# Nanobody mutants against Vulcanisaeta Pcc1

The target was the transcription factor Pcc1 from Vulcanisaeta: MGDCEFKAVFSLEGVDRELIVKSFKTLEKEMRFGRGFVSVDVSDNGVVITVCAKDLTSLRSLVSGVMKSLYLIFKVEELR

The starting nanobody, numbered sequentially along its chain, was: QVQLQESGGGLVQAGGSLRLSCAVSGSGFIIYEIGWYRQAPGKQREFVASIFINGRLKYRDSVKGRFTISRDNAKNTVYLQMNSLKPEDTAVYYCNARAEPWFGPDEEYDYWGQGTQVTVSS

Predicted complex (target, then binder):
């Protein structure tokens, strides 16, 4: 994979980094779609999730899935 | 399109152990909770244990300390380690997954396995 024609970046600051990484490990099969993929990187300040795609259809699908996944991860945290 | 297949049930003496497995297949869904329910003859199906997408665990009080739920992401399999088994644990054990589609409408789906029999003799 060379250049990203379309890129979306989610920057999560002040979050439990291990919780995000652990959750996304359950989603590895979903992190590639069409001509795109999702990567999760830990930073000093949090987590950066990057969606990289060669077309807008792939970008939209992966961005939607990332947003829904984040919602569900944090919703589950609230169920305590 | 989530498919769940249980294995590991059987006959065991009281005080013994069994490990149940739930193999998960399918794609296009975010499974946010997966776990185990059980049903004894003539009784309602009851919750046993679950593991959430973020790693949080939940247990029925009567199995806490005896049962352990775990997940192996590489094998797409959820396990229920059952120790110190009692005759009261005799039931059909069902794997259950709660999921939403990766994209599209926010609709919750429940998926169930076929069940595996656990019988604990005195």
């Amino acid at each position: 994979m060379g250049d990203c024609e379309f890129k979306a970046v989610f920057s999560l600051e002040g979050v439990d980094r291990e919780l995000i990484v652990k959750s996304f490990k359950t989603l590895e099969k979903e992190m590639r779609f069409g001509r795109g993929f999702v990567s999760v990187d830990v930073s000093d300040n949090g987590v950066v999730i990057t969606v990289c795609a060669k077309d807008l259809t792939s970008l939209r699908s992966l961005v939607s899935g990332v947003m829904k996944s984040l919602y569900l991860i944090f919703k589950v945290e609230e169920l305590r | 399109q989530v498919q769940l297949q249980e294995s590991g049930g059987g006959l065991v003496q009281a005080g013994g152990s069994l490990r149940l497995s739930c193999a998960v297949s399918g794609s296009g869904f975010i499974i946010y909770e997966i776990g185990w329910y059980r049903q004894a003859p003539g009784k309602q199906r009851e919750f046993v244990a679950s593991i959430f997408i973020n790693g949080r665990l939940k247990y029925r009080d009567s199995v806490k300390g005896r049962f352990t739920i775990s997940r192996d992401n590489a094998k797409n399999t959820v396990y229920l380690q059952m120790n110190s088994l009692k005759p009261e644990d005799t039931a059909v054990y069902y794997c259950n997954a709660r999921a939403e589609p990766w994209f599209g409408p926010d609709e919750e789906y429940d998926y169930w396995g076929q069940g595996t029999q656990v019988t604990v003799s005195s």

All structures and outcomes reflect a computer prediction of the interface, not a laboratory measurement.

## CDR2 and its neighbouring loops

Mutating glycine 55 to phenylalanine in CDR2 and aspartate 106 to tyrosine in CDR3 produced unaltered predicted binding. Gly55 had only grazed target Lys22, whereas the ring lay against Lys22 and Thr26. Tyr106 still touched target Lys68 but could not keep the salt bridge, and binder Asn54 lost its hydrogen bond to target Glu77. Added packing may have offset these polar losses. The starting design remained the parent.

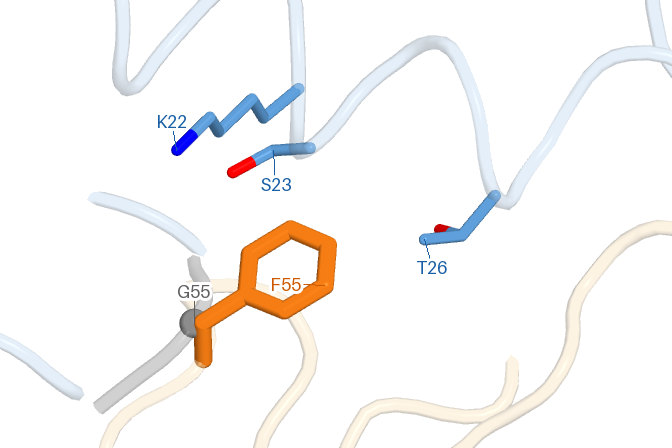
Glycine 55 to phenylalanine beside target Lys22, Ser23 and Thr26, with the old side chain gray, the new one orange and target residues blue. Only one of the repeated predictions is pictured each time, with dashes for its possible hydrogen bonds; the description keeps to bonds found in a majority of the models.

The mutant combining glycine 55 to aspartate with aspartate 106 to alanine was predicted to be a far weaker binder than the parent. It could not be placed reliably on the target. Alanine removed the charge that had paired with target Lys68, and an acid near target Lys22 apparently offered no compensation.

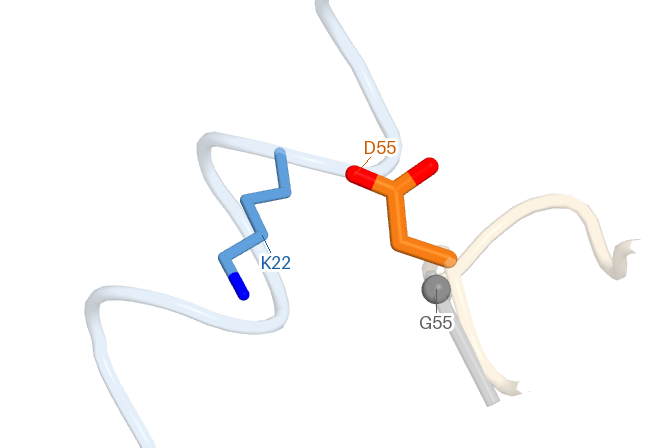
Glycine 55 to aspartate near target Lys22.

For isoleucine 30 to methionine in CDR1 with arginine 56 to serine in CDR2, the computed verdict was a large loss. Ile30 had nestled among target Leu27, Lys68, Ser69 and Leu72, and Arg56 had rested against target Arg80. No dependable complex emerged to show which mutation mattered.

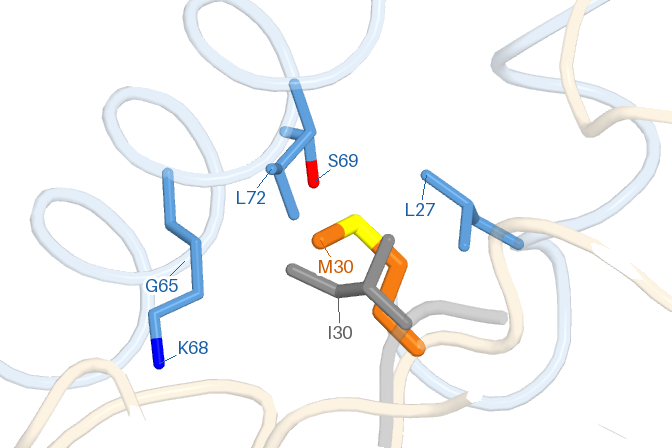
Isoleucine 30 to methionine among target Leu27, Lys68, Ser69 and Leu72.

After glycine 28 to serine, isoleucine 53 to valine and proline 105 to valine, predicted binding deteriorated sharply. The binder's position became uncertain. In the parent, these three residues made backbone hydrogen bonds to target Glu30, Ser23 and Lys68, respectively. Replacing glycine and proline may have reshaped their loops, while valine offered less surface to target Leu27 and Ile73 than Ile53 had.

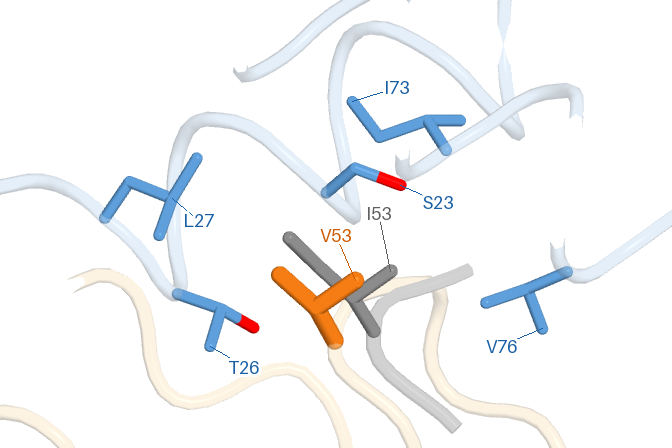
Isoleucine 53 to valine facing target Ser23, Leu27 and Ile73.

## The CDR3 tip and the CDR2 turn

When glycine 55 to tyrosine and tryptophan 102 to phenylalanine were introduced, predicted affinity rose. Tyr55 covered target Lys22 and Thr26, much as phenylalanine had. Phe102 kept the tryptophan's contacts with target Glu30 and Gly65 but lacked its hydrogen bond to the Ser61 backbone, and binder Phe103 now reached target Leu62. A smaller ring may have fitted this helical surface better, although neither mutation was tested alone. This mutant became the parent.

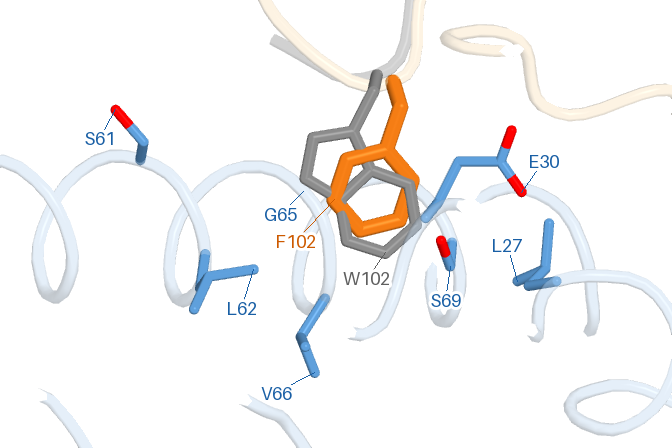
Tryptophan 102 to phenylalanine near target Glu30, Ser61, Leu62 and Gly65.

Assessed next were phenylalanine 29 to tyrosine, asparagine 54 to leucine and tyrosine 55 to glutamate; the mutant was predicted to bind far less strongly. No convincing arrangement was found. Phe29 had scarcely met the target, whereas Asn54 had touched target Leu19 and Val76. Glutamate removed the ring over target Lys22 and Thr26, and again an acid at position 55 accompanied a loss despite the nearby lysine.

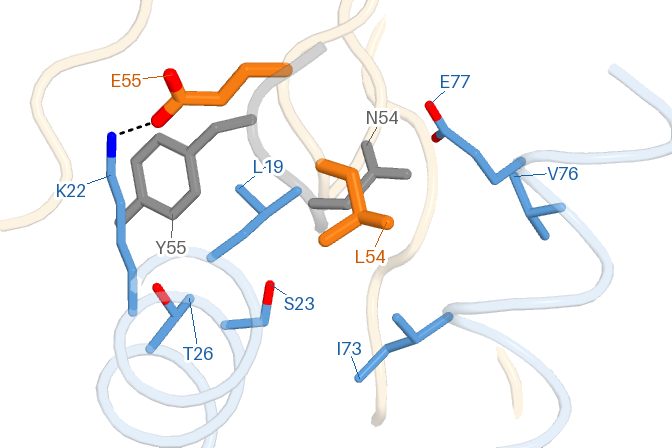
Asparagine 54 to leucine and tyrosine 55 to glutamate near target Leu19, Lys22, Thr26 and Val76.

Together, phenylalanine 52 to arginine, phenylalanine 102 to arginine and aspartate 106 to asparagine left predicted binding essentially unchanged. Arg52 traded contact with target Val76 for Leu79 and hydrogen-bonded to the Arg80 backbone. Arg102 formed a salt bridge with target Glu30 and several hydrogen bonds, while Asn106 held target Lys68 by a hydrogen bond in place of the salt bridge. However, binder Ile30 lost target Leu27. Polar groups must shed water to pair, which may explain why the new bonds brought no net benefit. The parent was retained.

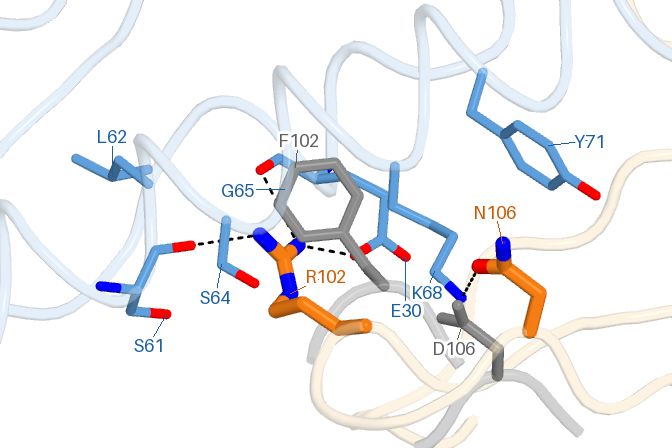
Phenylalanine 102 to arginine and aspartate 106 to asparagine near target Glu30, Ser61, Ser64, Lys68 and Tyr71.

The mutant carrying serine 27 to arginine, tyrosine 55 to arginine and proline 105 to isoleucine was a weaker predicted binder than the parent. Position 27 still touched target Lys29, and the backbone at 105 still bonded to target Lys68. Arg55, however, lost target Thr26 and brought a positive charge close to Lys22, making repulsion a plausible cause.

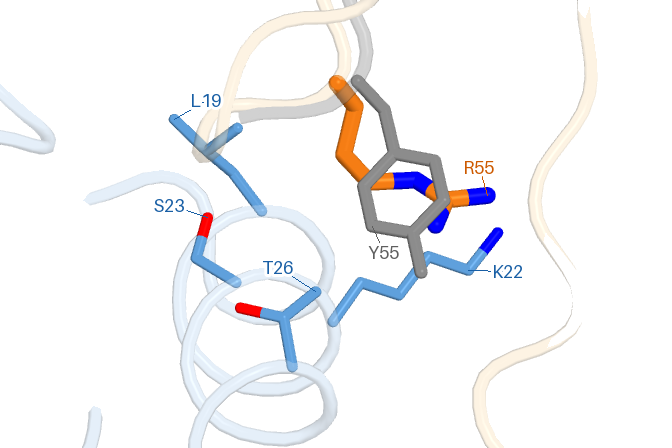
Tyrosine 55 to arginine beside target Lys22 and Thr26.

Asparagine 54 to isoleucine, proline 101 to tyrosine and phenylalanine 103 to leucine gave a large predicted loss. The complex was too uncertain to interpret. Pro101 had made a backbone hydrogen bond to target Lys68, and its rigidity may have organized CDR3. Phe103 had touched target Phe33, Ser61 and Leu62. As before, an aliphatic replacement for Asn54 coincided with a steep decline.

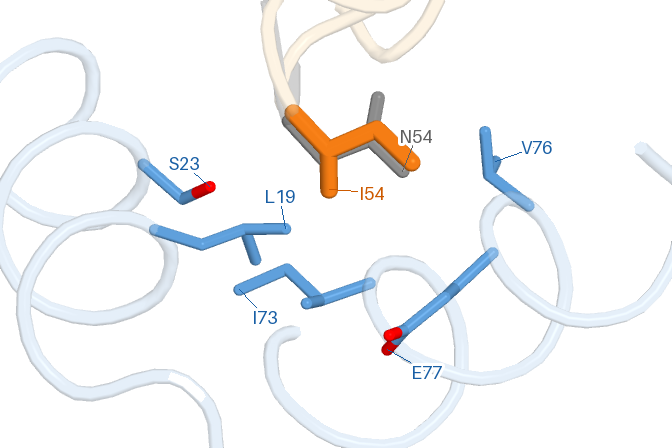
Asparagine 54 to isoleucine near target Leu19, Val76 and Glu77.

## The CDR2 flank and CDR1

Following phenylalanine 52 to tyrosine, arginine 56 to proline and phenylalanine 103 to leucine, predicted binding improved. The binder shifted on the target. Tyr52 lay against target Leu72, Val76 and Leu79 and hydrogen-bonded to the Leu72 backbone, probably through its new hydroxyl. Pro56 made no lasting contact but removed a positive charge from beside target Arg80, and Leu103 kept only target Ser61. Binder Asn54 now bonded to target Thr26, and Tyr55 reached Val76. The new bonds and relief of repulsion could both have helped. All three mutations were carried forward.

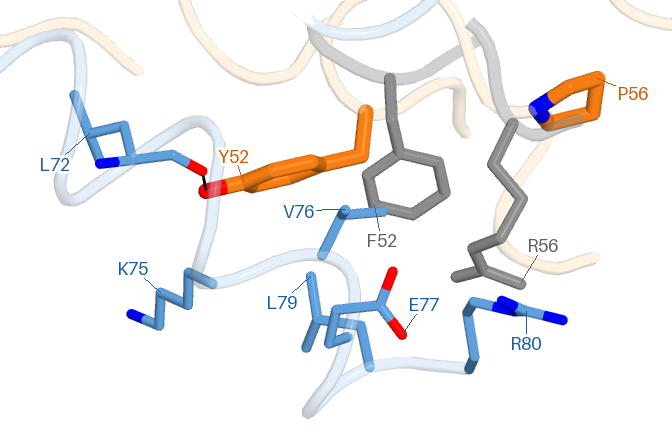
Phenylalanine 52 to tyrosine and arginine 56 to proline near target Leu72, Val76, Leu79 and Arg80.

With serine 27 to arginine and tyrosine 32 to asparagine in CDR1, predicted affinity fell steeply. No binding mode stood out. Ser27 had made a backbone hydrogen bond to target Glu30, and Tyr32 had covered target Leu72, a hydrophobic side chain that the small, polar asparagine would probably shield poorly.

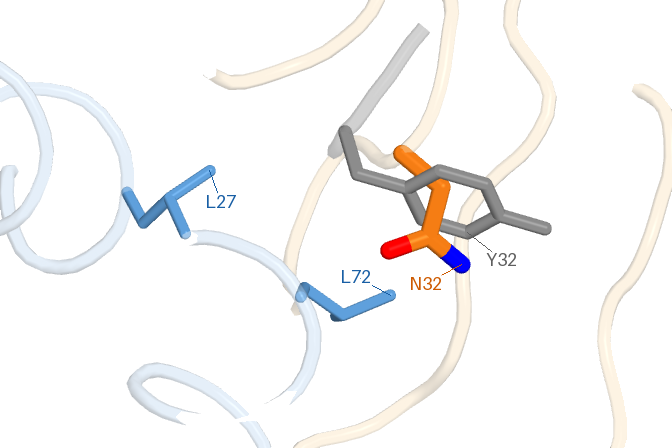
Tyrosine 32 to asparagine near target Leu27 and Leu72, overlaid on the parent's pose.

A mutant with phenylalanine 29 to asparagine, isoleucine 30 to methionine and proline 105 to aspartate was modelled as binding far less strongly than the parent. Its placement was unreliable. Ile30 had contacted target Leu27, Lys68 and Leu72, and the Pro105 backbone had bonded to Lys68. Phe29 only brushed target Leu27, but its ring may have supported CDR1 from within.

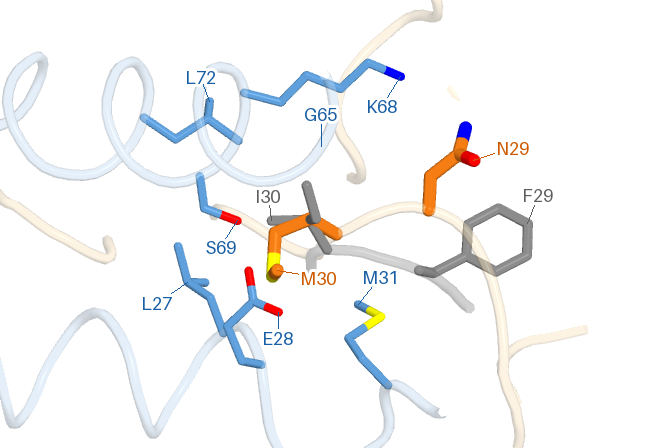
Isoleucine 30 to methionine and phenylalanine 29 to asparagine near target Leu27, Lys68 and Leu72, overlaid on the parent's pose.

Combining isoleucine 31 to tyrosine, tyrosine 52 to methionine and phenylalanine 102 to asparagine produced much weaker predicted binding. No credible complex resulted. Ile31 had been peripheral, but methionine could not reproduce the bond from Tyr52 to target Leu72. Phe102 had by now settled among target Glu28, Phe33, Leu62, Gly65 and Val66, a largely nonpolar site that asparagine seemed ill suited to fill.

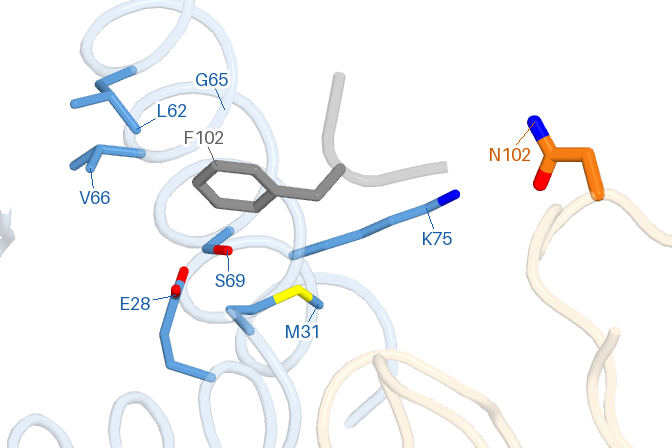
Phenylalanine 102 to asparagine near target Glu28, Leu62, Gly65 and Val66, overlaid on the parent's pose.

## The helical face around target Leu72

The mutant with isoleucine 30 to valine, tyrosine 52 to phenylalanine and leucine 57 to tyrosine was a far weaker predicted binder. Its orientation was left unresolved. Valine shortened the side chain between target Leu27 and Leu72, phenylalanine deleted the Tyr52 hydroxyl, and tyrosine added bulk where Leu57 had met target Leu79. Any of these could have contributed.

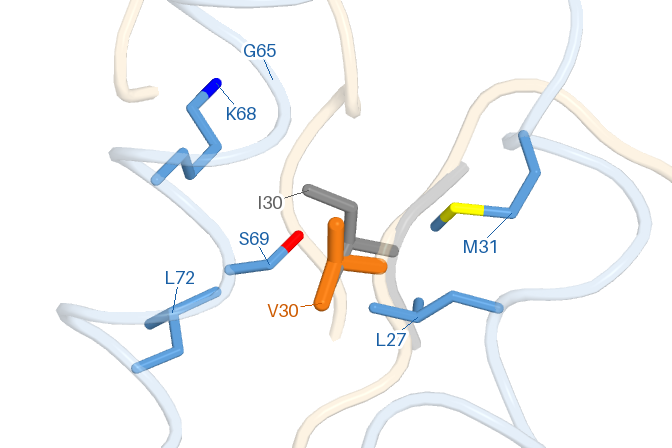
Isoleucine 30 to valine among target Leu27, Lys68 and Leu72.

For isoleucine 30 to methionine, glutamate 100 to leucine and proline 105 to aspartate, the computed verdict was a gain. Met30 kept the isoleucine's contacts and added target Met31 and Ser69. Glu100 had hardly reached target Lys68 and Leu72, whereas Leu100 leaned on both, and Asp105 preserved the backbone bond to Lys68. Met30 and Asp105 had fared badly alongside Asn29, so retaining Phe29, adding Leu100, or both accounted for the difference. This mutant became the parent.

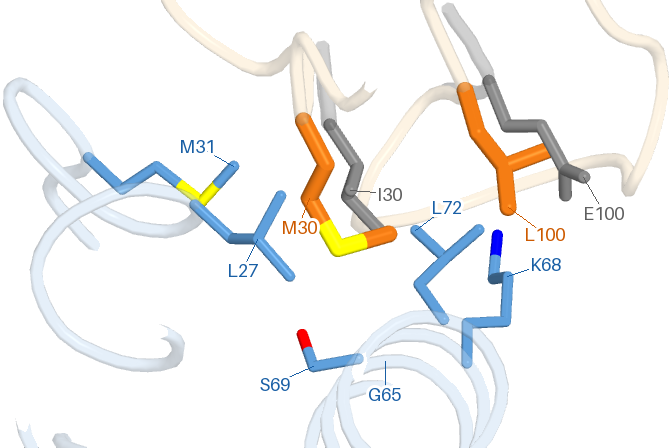
Isoleucine 30 to methionine and glutamate 100 to leucine near target Leu27, Met31, Lys68, Ser69 and Leu72.

After tyrosine 52 to phenylalanine, isoleucine 53 to leucine and asparagine 54 to aspartate, predicted binding deteriorated greatly. Phe52 still lay along the target helix but lost the hydrogen bond to Leu72. Leu53 exchanged target Thr26 for Val76, and Asp54 kept the bond to Thr26. Binder Phe102 lost target Glu28 and Leu62. These modest changes did not fully explain so large a drop.

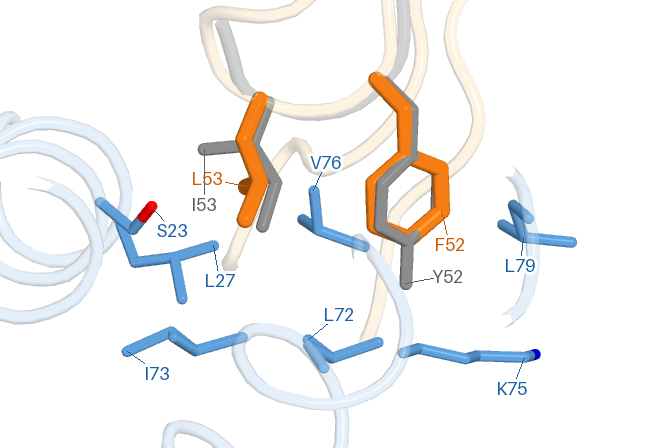
Isoleucine 53 to leucine and tyrosine 52 to phenylalanine near target Leu27, Leu72, Ile73, Val76 and Leu79.

When tyrosine 52 to phenylalanine, tyrosine 55 to arginine and leucine 103 to phenylalanine were introduced, predicted affinity dropped sharply. The mutant had no well-defined position. Besides deleting the Tyr52 hydroxyl, it put a positive charge where Tyr55 had touched target Val76 and Arg80, and enlarged the side chain beside target Ser61 and Leu62.

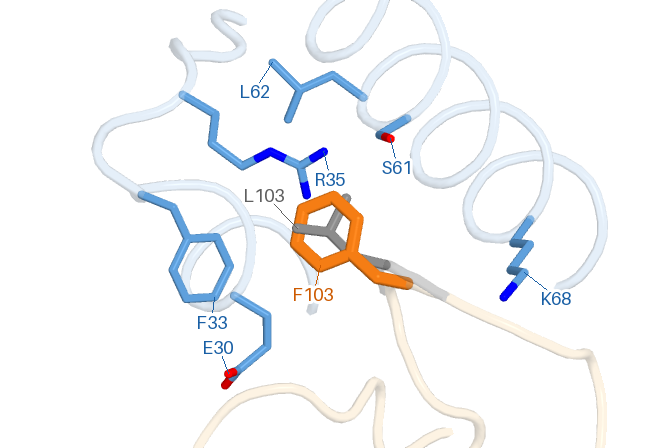
Leucine 103 to phenylalanine near target Phe33, Ser61 and Leu62.

## What the target wants from a binder

The best design combined Met30, Tyr52, Tyr55, Pro56, Leu100, Phe102, Leu103 and Asp105. It was predicted to bind far better than the starting design, with moderate confidence in its interface.

Its sequence was: QVQLQESGGGLVQAGGSLRLSCAVSGSGFMIYEIGWYRQAPGKQREFVASIYINYPLKYRDSVKGRFTISRDNAKNTVYLQMNSLKPEDTAVYYCNARALPFLGDDEEYDYWGQGTQVTVSS

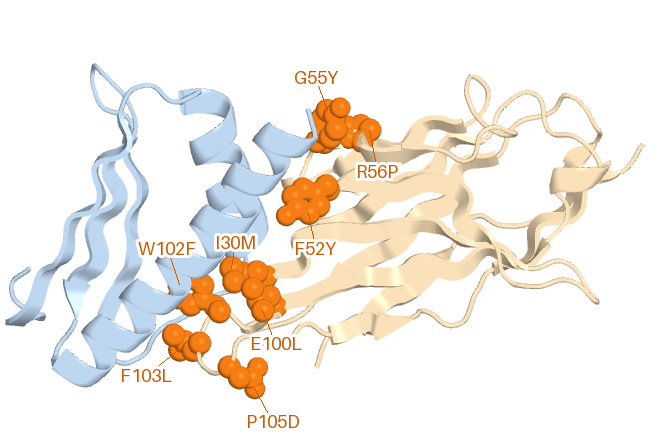
The final complex, with the target pale blue, the binder pale orange and side chains that differ from the start as orange spheres.

Because mutations always came in groups, individual preferences remained inferences. The predictions favored nonpolar coverage of the target's helices: Met30, Tyr32, Ile53 and Leu100 over target Leu27, Leu72 and Ile73, with Phe102 and Leu103 around target Leu62. In CDR2 they favored Tyr52 bonded to the target Leu72 backbone, Asn54 bonded to target Thr26, and Tyr55 with an uncharged position 56 near target Arg80. Target Lys68 anchored CDR3 through backbone hydrogen bonds and a salt bridge with Asp106, although that bridge could be traded without net predicted loss.

The predictions disfavored mutants with either charge at binder position 55, valine at 30 or 53, asparagine at 32 or 102, or a replacement for Phe29, Asn54, Pro101 or, once it was installed, Tyr52.